# An antibody Fv against a glycerol dehydratase reactivase small subunit

The starting design is an antibody Fv that sits across several loops and short strands of its target, an Enterobacterales protein of the glycerol dehydratase reactivase beta/small subunit family.

Target sequence: MQNLGIPKPPAVHLFYDEKIVSNDIIFQICMGLEEQGVPCQTSLQNTGESALQLGQRAARSSALRVGLGVSALGEAVLTHAQLPIDQALRSCAPESSLRKLRNIGANAGQLVKVIPFSEAT

Starting design: VH: QVQLVQSGAEVKKPGSSVKVSCKASGGSFSDDIIHWVRQAPGQGLEYLGYIIPLLDFKDYNEKFKGRVTITADKSTSTAYMELSSLRSEDTAVYYCARELISSSSRGMAYWGQGTMVTVSS VL: DVVMTQSPLSLPVTLGQPASISCRSSQSLVDYRGNSKLYWFQQRPGQSPRRLIYKASNRDSGVPDRFSGSGSGTDFTLKISRVEAEDVGVYYCMQDDDLKPTFGQGTKLEIK

In silico complex, binder last:
């Protein structure tokens, strides 16, 4: 449910496929962003696009210029609006661990803050 | 025509720092990823890190975090790599390499001529 | 980190004969489009590395057609159909699936 009564702060946008295999993927990515103190705005998509295509559209729609895309199969991609359409900065394969999914969310926050990426252990 | 020209060879004492420059010509510097790679005498290639000048975003090989700093000056189309607390095992040829973000080929398409850094007492 | 393993590390070859270099990655290099982000470089003695092959199988402009790359996923091969004197040098594979490049150890090609 959207918070319609309060203006939202600028956020990283996360576009994901409506047929996603598990919503836990979205939860973990969002938790990684929360750890970085960076707002995330999720948007459900019915387009059948790849994770990279979703990520690029998310980045271009974000005032922070950073986007995450998650395909139906659970592939996640992190990119930036100023990068070419075929460039991802980081990605998670389908069936990536919870720690790796959380880490790509943290990486999105780190990209916003212009600090080096953390790695999943 | 894309070219990368690096600064000249340096002889340094242990504990000091070295800063190698890499001037790019041809193409748009902002559209690049500038990579830094080194090669100790008789050894293989070792990755140091990169900068995306368009985003002022940089990341480093974990082995060198805390000792390496990569920067860029968009007005002069020049990238820099500084390695501090030099040791004798840092003796190597240091290369910059250019990846054109907009190119379908990607990778490290163009390489500088290399800068020999010798660390000796 | 993705570990890249080359074999052989030393490759003496008779002039005019074929050469084959293997590269194996510790994890799949296939991206969202189905391309393997695997690259081959040649470093002639005293020179900077030169890219030969990009995305596993595509020759760079100006690279002779005796060079070919193949493979996908984790196993890759660089082939030289007929080795020439100017092919002497060290060959490296590199992966860059996540803007975190790593190189193989290198294969030194020499003429017997």
């Amino acid at each position: 449910m959207q918070n319609l009564g309060i203006p939202k702060p600028p956020a990283v946008h996360l576009f994901y496929d409506e047929k996603i295999v598990s919503n836990d993927i979205i939860f973990q990515i969002c938790m990684g962003l929360e750890e970085q103190g960076v707002p995330c705005q999720t948007s459900l998509q019915n387009t059948g696009e790849s994770a990279l295509q979703l990520g690029q559209r998310a980045a271009r729609s974000s005032a922070l210029r950073v986007g995450l895309g998650v395909s139906a199969l659970g592939e996640a991609v992190l990119t930036h609006a100023q990068l070419p359409i075929d460039q991802a900065l980081r990605s998670c394969a389908p069936e990536s661990s919870l720690r790796k999914l959380r880490n790509i969310g943290a990486n999105a926050g780190q990209l916003v803050k212009v600090i080096p990426f953390s790695e999943a252990t | 025509q894309v070219q990368l020209v690096q600064s000249g060879a340096e002889v340094k004492k242990p504990g000091s720092s070295v800063k190698v420059s890499c001037k790019a010509s041809g193409g748009s510097f902002s559209d690049d990823i500038i990579h830094w790679v080194r090669q100790a005498p008789g050894q293989g290639l070792e990755y140091l890190g990169y900068i995306i000048p368009l985003l002022d975003f940089k990341d480093y090989n974990e082995k060198f975090k805390g000792r390496v700093t990569i920067t860029a000056d968009k007005s002069t189309s020049t990238a820099y790599m500084e390695l501090s607390s030099l040791r004798s095992e840092d003796t190597a040829v240091y290369y910059c390499a250019r990846e054109l973000i907009s190119s379908s080929s990607r990778g490290m398409a163009y390489w500088g001529q290399g800068t020999m850094v010798t660390v000796s007492s | 980190d993705v570990v890249m393993t080359q074999s052989p590390l030393s490759l003496p070859v008779t002039l005019g004969q074929p050469a084959s270099i293997s590269c194996r990655s510790s994890q799949s290099l296939v991206d969202y489009r189905g391309n393997s982000k695997l690259y081959w470089f040649q470093q002639r003695p005293g020179q900077s590395p030169r890219r030969l092959i990009y995305k596993a199988s595509n020759r760079d402009s100006g690279v002779p057609d005796r060079f070919s790359g193949s493979g996908s996923g984790t196993d890759f091969t660089l082939k030289i159909s007929r080795v020439e004197a100017e092919d002497v040098g060290v060959y490296y594979c590199m992966q860059d699936d996540d803007l975190k490049p790593t190189f193989g150890q290198g294969t030194k090609l020499e003429i017997k």

Numbering runs sequentially along each chain. In CDR-H2, heavy-chain L54 and L55 lie against target Q82, while heavy-chain F57 rests on target L111 and F117. CDR-H3 meets the target loop around P84. From CDR-L3, light-chain D98 and K100 form salt bridges with target R90 and E119, respectively.

No experiment stands behind these structures or binding outcomes; all are predictions. Each mutant is compared with the parent, meaning the best design up to that point.

## CDR-L3 at target E119 and R90

In the light-chain K100->G mutant, predicted binding is far weaker than in the parent. The lysine lies against target E119 and pairs with its charge, and glycine can do neither. The mutant has no reliable pose, so blaming the missing salt bridge is an inference. The parent stays.

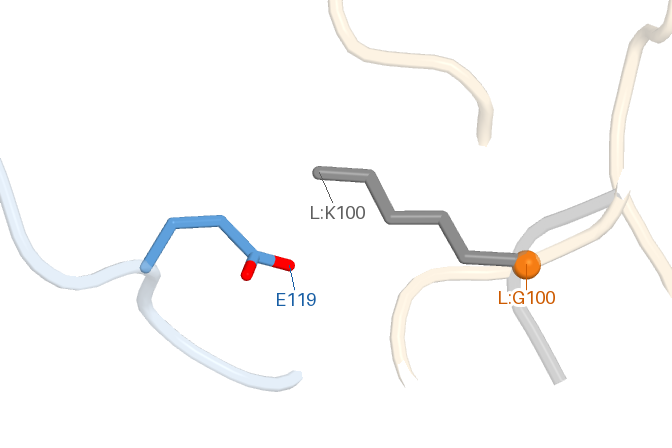
Light-chain K100->G laid onto the parent's pose, with the old residue gray, the new one orange and target E119 blue. Each close-up shows one of several predicted models, with close polar atoms joined by dashes; the discussion ignores those that don't recur across predictions.

Relative to the parent, light-chain K100->Y makes the predicted interaction far weaker. Again the Fv cannot be placed with confidence. Tyrosine offers bulk and a hydroxyl but no positive charge for target E119, which suggests that filling the space is not enough. Lysine stays.

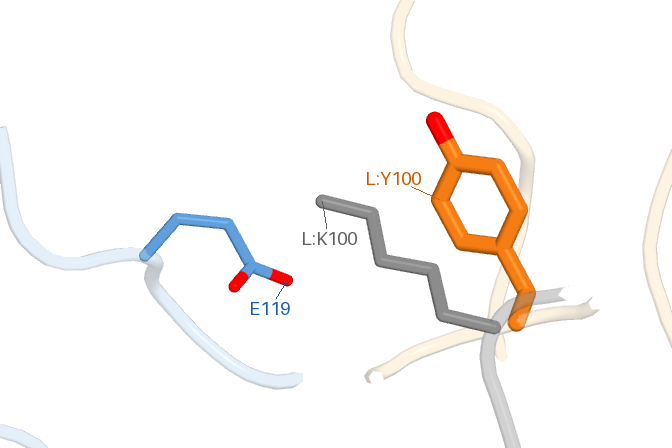
Light-chain K100->Y laid onto the parent's pose, beside target E119.

Light-chain D98->E is computed to be about equivalent to the parent. Aspartate forms a salt bridge with target R90 and a hydrogen bond to the target S91 backbone. Glutamate trades these for a backbone hydrogen bond to R90 and a salt bridge with the target's own K100. It also approaches the like charge of target E119, which loses its bridge to light-chain K100. Gains and losses may cancel, and the substitution is not kept.

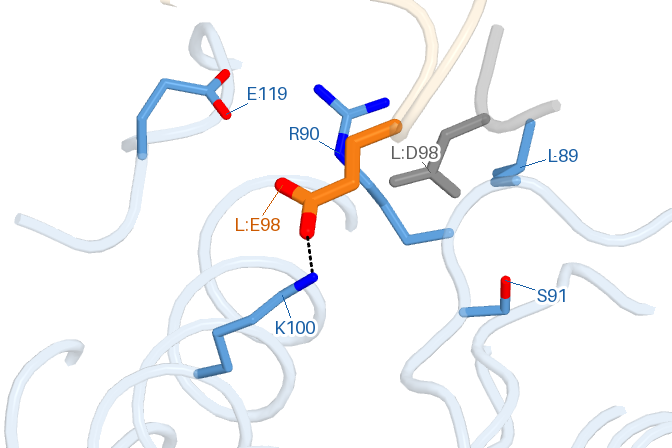
Light-chain D98->E with target L89, R90, S91, K100 and E119.

## CDR-H2 at target P116 and H80

In the heavy-chain D59->P mutant, modelled binding is far weaker than in the parent. The aspartate touches target P116 and sits near the negative charge of target E119. Proline would remove that repulsion, but no dependable pose emerges. Its ring and missing amide hydrogen may disturb the local backbone. Aspartate is retained.

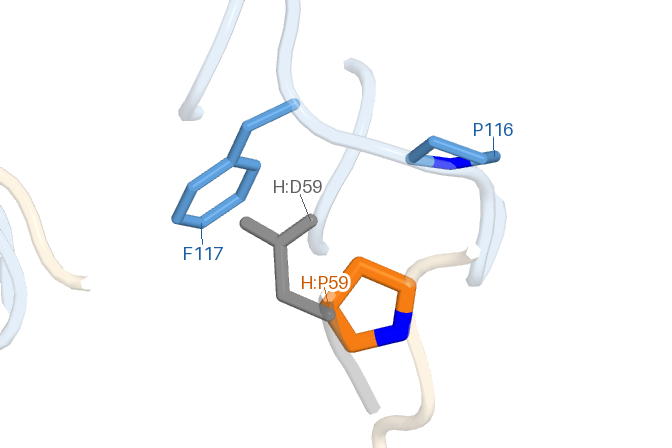
Heavy-chain D59->P with target P116 and F117.

Heavy-chain L55->I makes the predicted interaction stronger than the parent's. Both isomers lie against target H80 and Q82, and the new contacts appear elsewhere. Heavy-chain D59 gains a salt bridge with target R90, heavy-chain E62 meets target E119, and light-chain D98 adds a backbone hydrogen bond to target R90. Branching closer to the backbone may seat the Fv a little differently. This mutant becomes the parent.

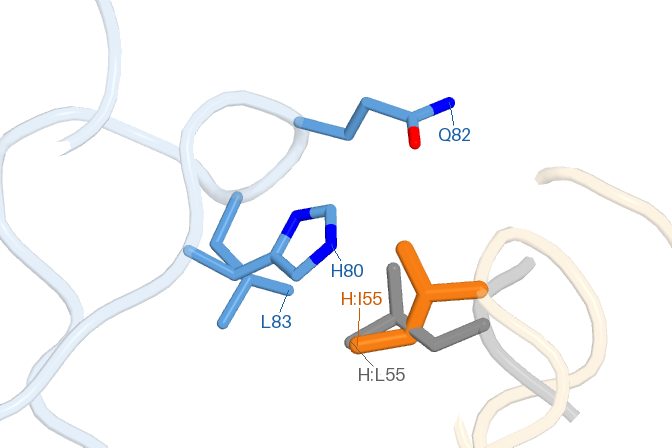
Heavy-chain L55->I with target H80, Q82 and L83.

## The light-chain side of target E119

Against the new parent, light-chain K100->L is predicted to be far worse. Here the lysine lies along target R90, despite their like charges, and still bridges to target E119. Leucine keeps an aliphatic surface but gives no trustworthy pose. Taken with glycine and tyrosine, this points to the positive charge as the important feature. The parent is unchanged.

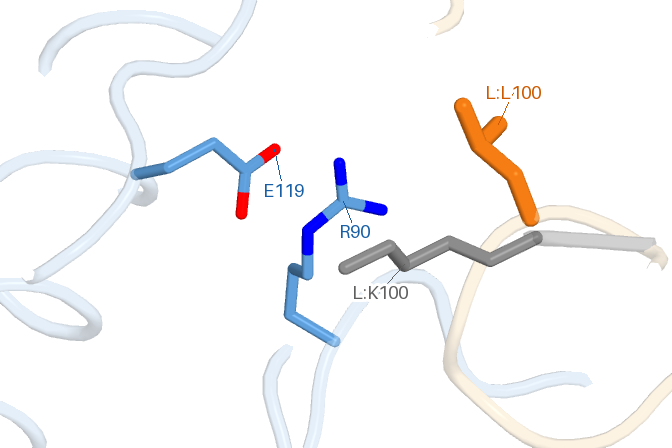
Light-chain K100->L laid onto the parent's pose, with target R90 and E119.

## The heavy-chain loops at target V114 and Q82 to Q87

In the heavy-chain D56->G mutant, predicted binding is stronger than in the parent. This CDR-H2 position only grazes target V114, before and after, so the contacts do not explain the gain. Glycine may ease a turn in the loop, or shedding the charge may help. It is carried forward alongside heavy-chain I55.

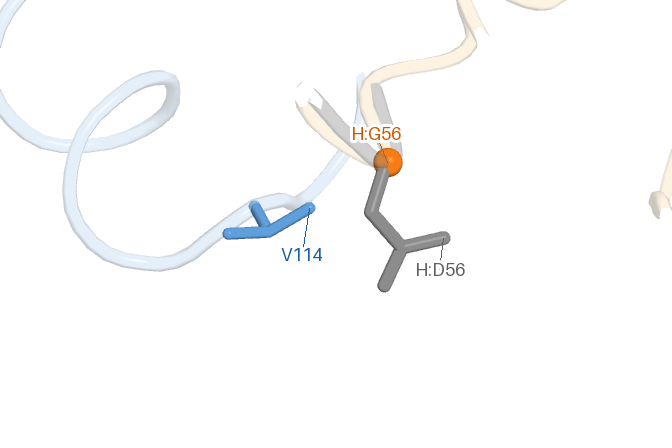
Heavy-chain D56->G with target V114.

Relative to that parent, heavy-chain L54->Y weakens the computed interaction. Leucine only brushes target Q82 in this parent, whereas tyrosine settles against it. Meanwhile, heavy-chain I52 loses its contact with target L83. The ring may gain its contact at the cost of a more useful hydrophobic one nearby. Leucine stays.

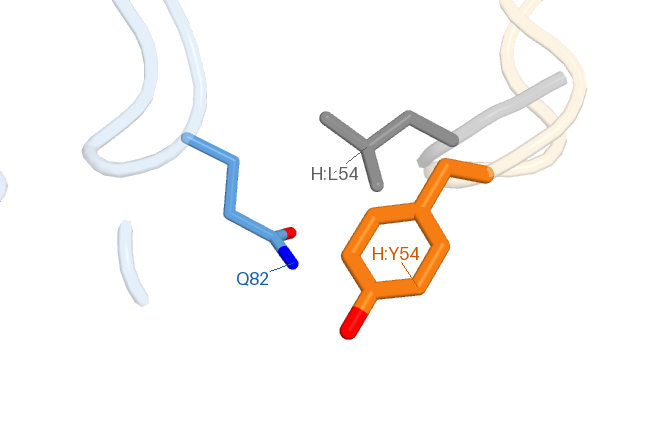
Heavy-chain L54->Y with target Q82.

Heavy-chain R106->K, in CDR-H3, is predicted to be better than the parent. Arginine forms a salt bridge with target D86 and a hydrogen bond to target Q87. Lysine keeps only the bridge, and light-chain Y32 loses contact with target Q53. These losses do not account for an improvement, though the slimmer lysine may pair with D86 more comfortably. The substitution joins the parent.

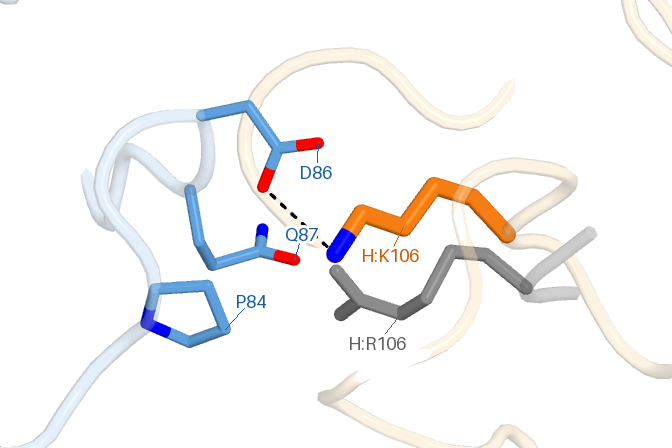
Heavy-chain R106->K with target P84, D86 and Q87.

In the heavy-chain I52->F mutant, binding is expected to be far weaker than in the parent. The CDR-H2 isoleucine rests on target L83, and phenylalanine reaches target Q82 as well. Heavy-chain F57 also picks up target V114, and light-chain Y32 regains target Q53. The added contacts leave the drop unexplained; perhaps the ring is too bulky for the loop's preferred shape. Isoleucine is retained.

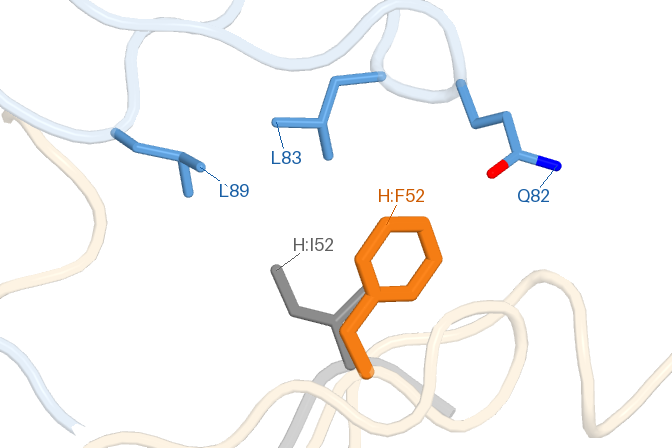
Heavy-chain I52->F with target Q82, L83 and L89.

## CDR-L3 along the target strand at R90 and S91

Relative to the parent, light-chain D98->P leaves the predicted interaction about as strong. The aspartate now lies against target R90 and S91 and hydrogen-bonds to both, without its original salt bridge. Proline gives up the hydrogen bonds but covers target A88, R90 and S91. Packing and rigidity plausibly compensate, so the acid appears dispensable. With no clear gain, the parent stays.

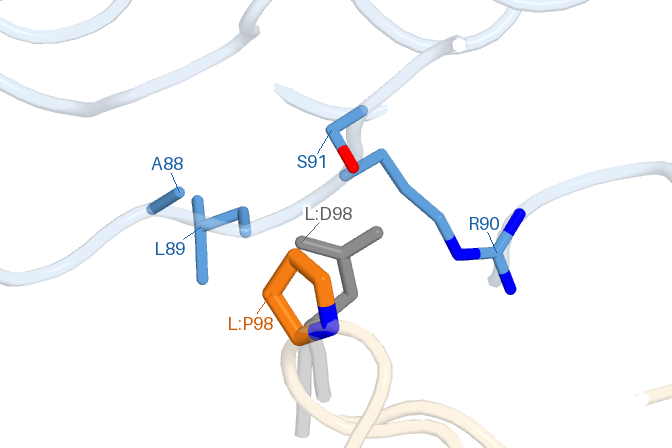
Light-chain D98->P with target A88, L89, R90 and S91.

Light-chain D98->E, made this time in the current parent, is computed to be worse. Glutamate keeps the contacts with target R90 and a hydrogen bond to target S91, but no longer lies against S91 or bonds to its backbone. Heavy-chain D59 gains contact with target P116. The same substitution is roughly neutral in the starting design, so the cost of extra length seems to depend on how the Fv is seated. It is not kept.

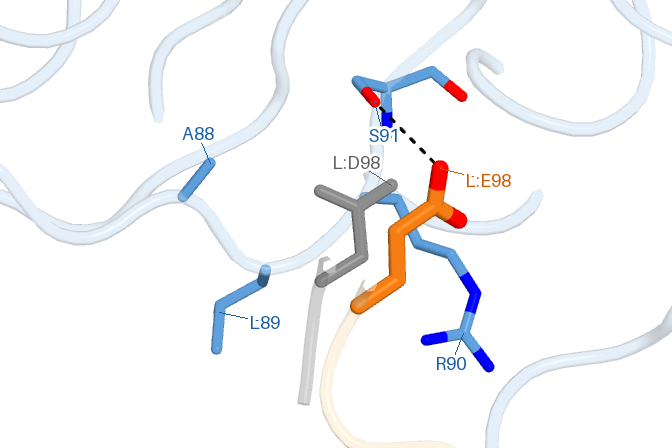
Light-chain D98->E with target A88, L89, R90 and S91.

In the light-chain D98->G mutant, modelled binding is far weaker than in the parent. The side chain that meets target R90 and S91 is gone, and the pose becomes uncertain. Since proline is tolerated, lost packing or a looser backbone is a likelier cause than lost charge. Aspartate stays.

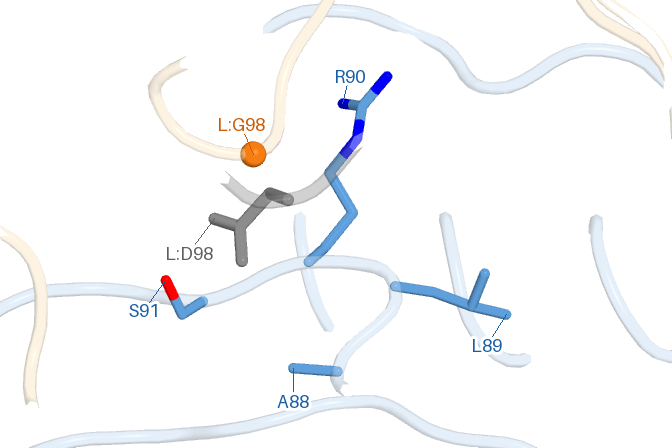
Light-chain D98->G with target A88, L89, R90 and S91.

## CDR-H2 at target F117 and Q82

Relative to the parent, heavy-chain D59->E makes the predicted interaction far weaker. Both acids bridge to target R90, touch target F117 and sit near target E119, but glutamate loses the hydrogen bond to the F117 backbone. Heavy-chain Y60 also comes away from target P116, and heavy-chain E62 from target E119. One extra methylene apparently displaces this edge of the interface even though the charge is conserved. The parent is unchanged.

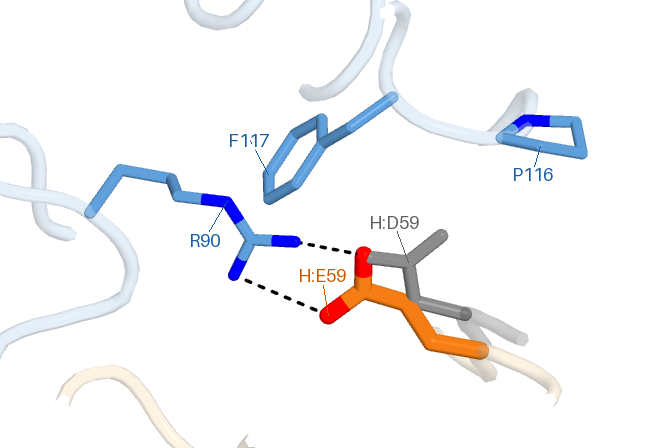
Heavy-chain D59->E with target R90, P116 and F117.

Heavy-chain I55->N is predicted to be far worse than the parent. Isoleucine presses against target H80 and Q82, while the asparagine mutant cannot be placed reliably. Although those target residues are polar, the results with leucine, isoleucine and asparagine suggest that they present a surface better suited to a hydrophobic partner. Isoleucine stays.

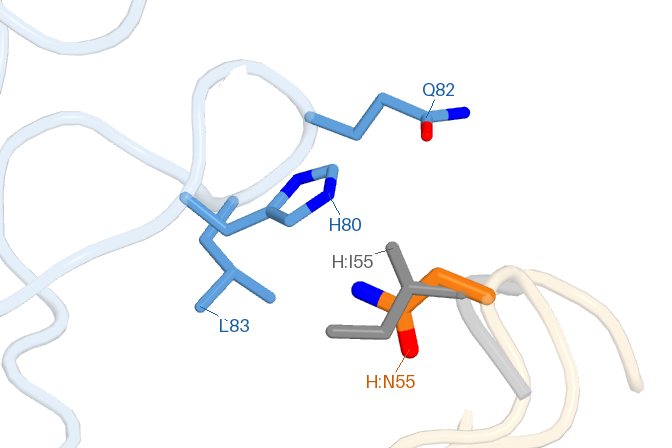
Heavy-chain I55->N laid onto the parent's pose, with target H80, Q82 and L83.

## The whole interface

The best design of the series carries heavy-chain L55->I, D56->G and R106->K with an unchanged light chain, and its predicted binding is far better than the starting design's.

Final design: VH: QVQLVQSGAEVKKPGSSVKVSCKASGGSFSDDIIHWVRQAPGQGLEYLGYIIPLIGFKDYNEKFKGRVTITADKSTSTAYMELSSLRSEDTAVYYCARELISSSSKGMAYWGQGTMVTVSS VL: DVVMTQSPLSLPVTLGQPASISCRSSQSLVDYRGNSKLYWFQQRPGQSPRRLIYKASNRDSGVPDRFSGSGSGTDFTLKISRVEAEDVGVYYCMQDDDLKPTFGQGTKLEIK

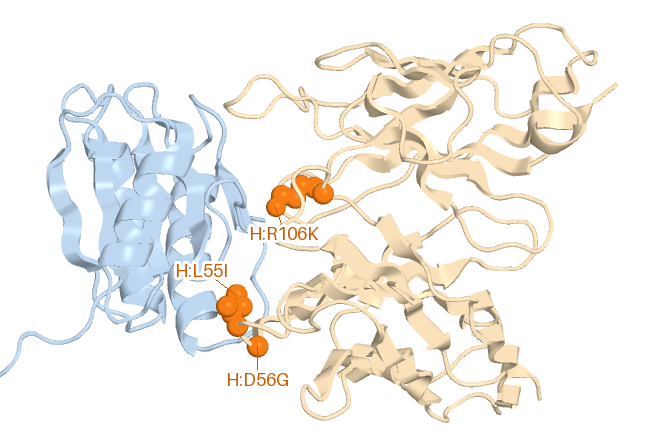
The final complex, with the target pale blue, the binder pale orange and the side chains that differ from the start as orange spheres.

Against target H80, Q82 and L83, the predictions favor aliphatic side chains: isoleucine at heavy-chain 52 and 55 and leucine at 54, with glycine next door at 56. Heavy-chain F57 on target L111 and F117, heavy-chain I101 on target P84, and light-chain Y32 on target S50 and L52 extend the interface, though no mutant tests them.

For the target's charges, the predictions favor lysine at light-chain 100 opposite E119, lysine at heavy-chain 106 opposite D86, and aspartate at heavy-chain 59, where it reaches both R90 and the F117 backbone. At light-chain 98, a compact aspartate or proline suits the target strand.

They disfavor aromatic rings at heavy-chain 52 and 54, asparagine at 55, and proline or glutamate at 59. On the light chain, they argue against glycine at 98, glutamate there in the improved design, and an uncharged residue at 100.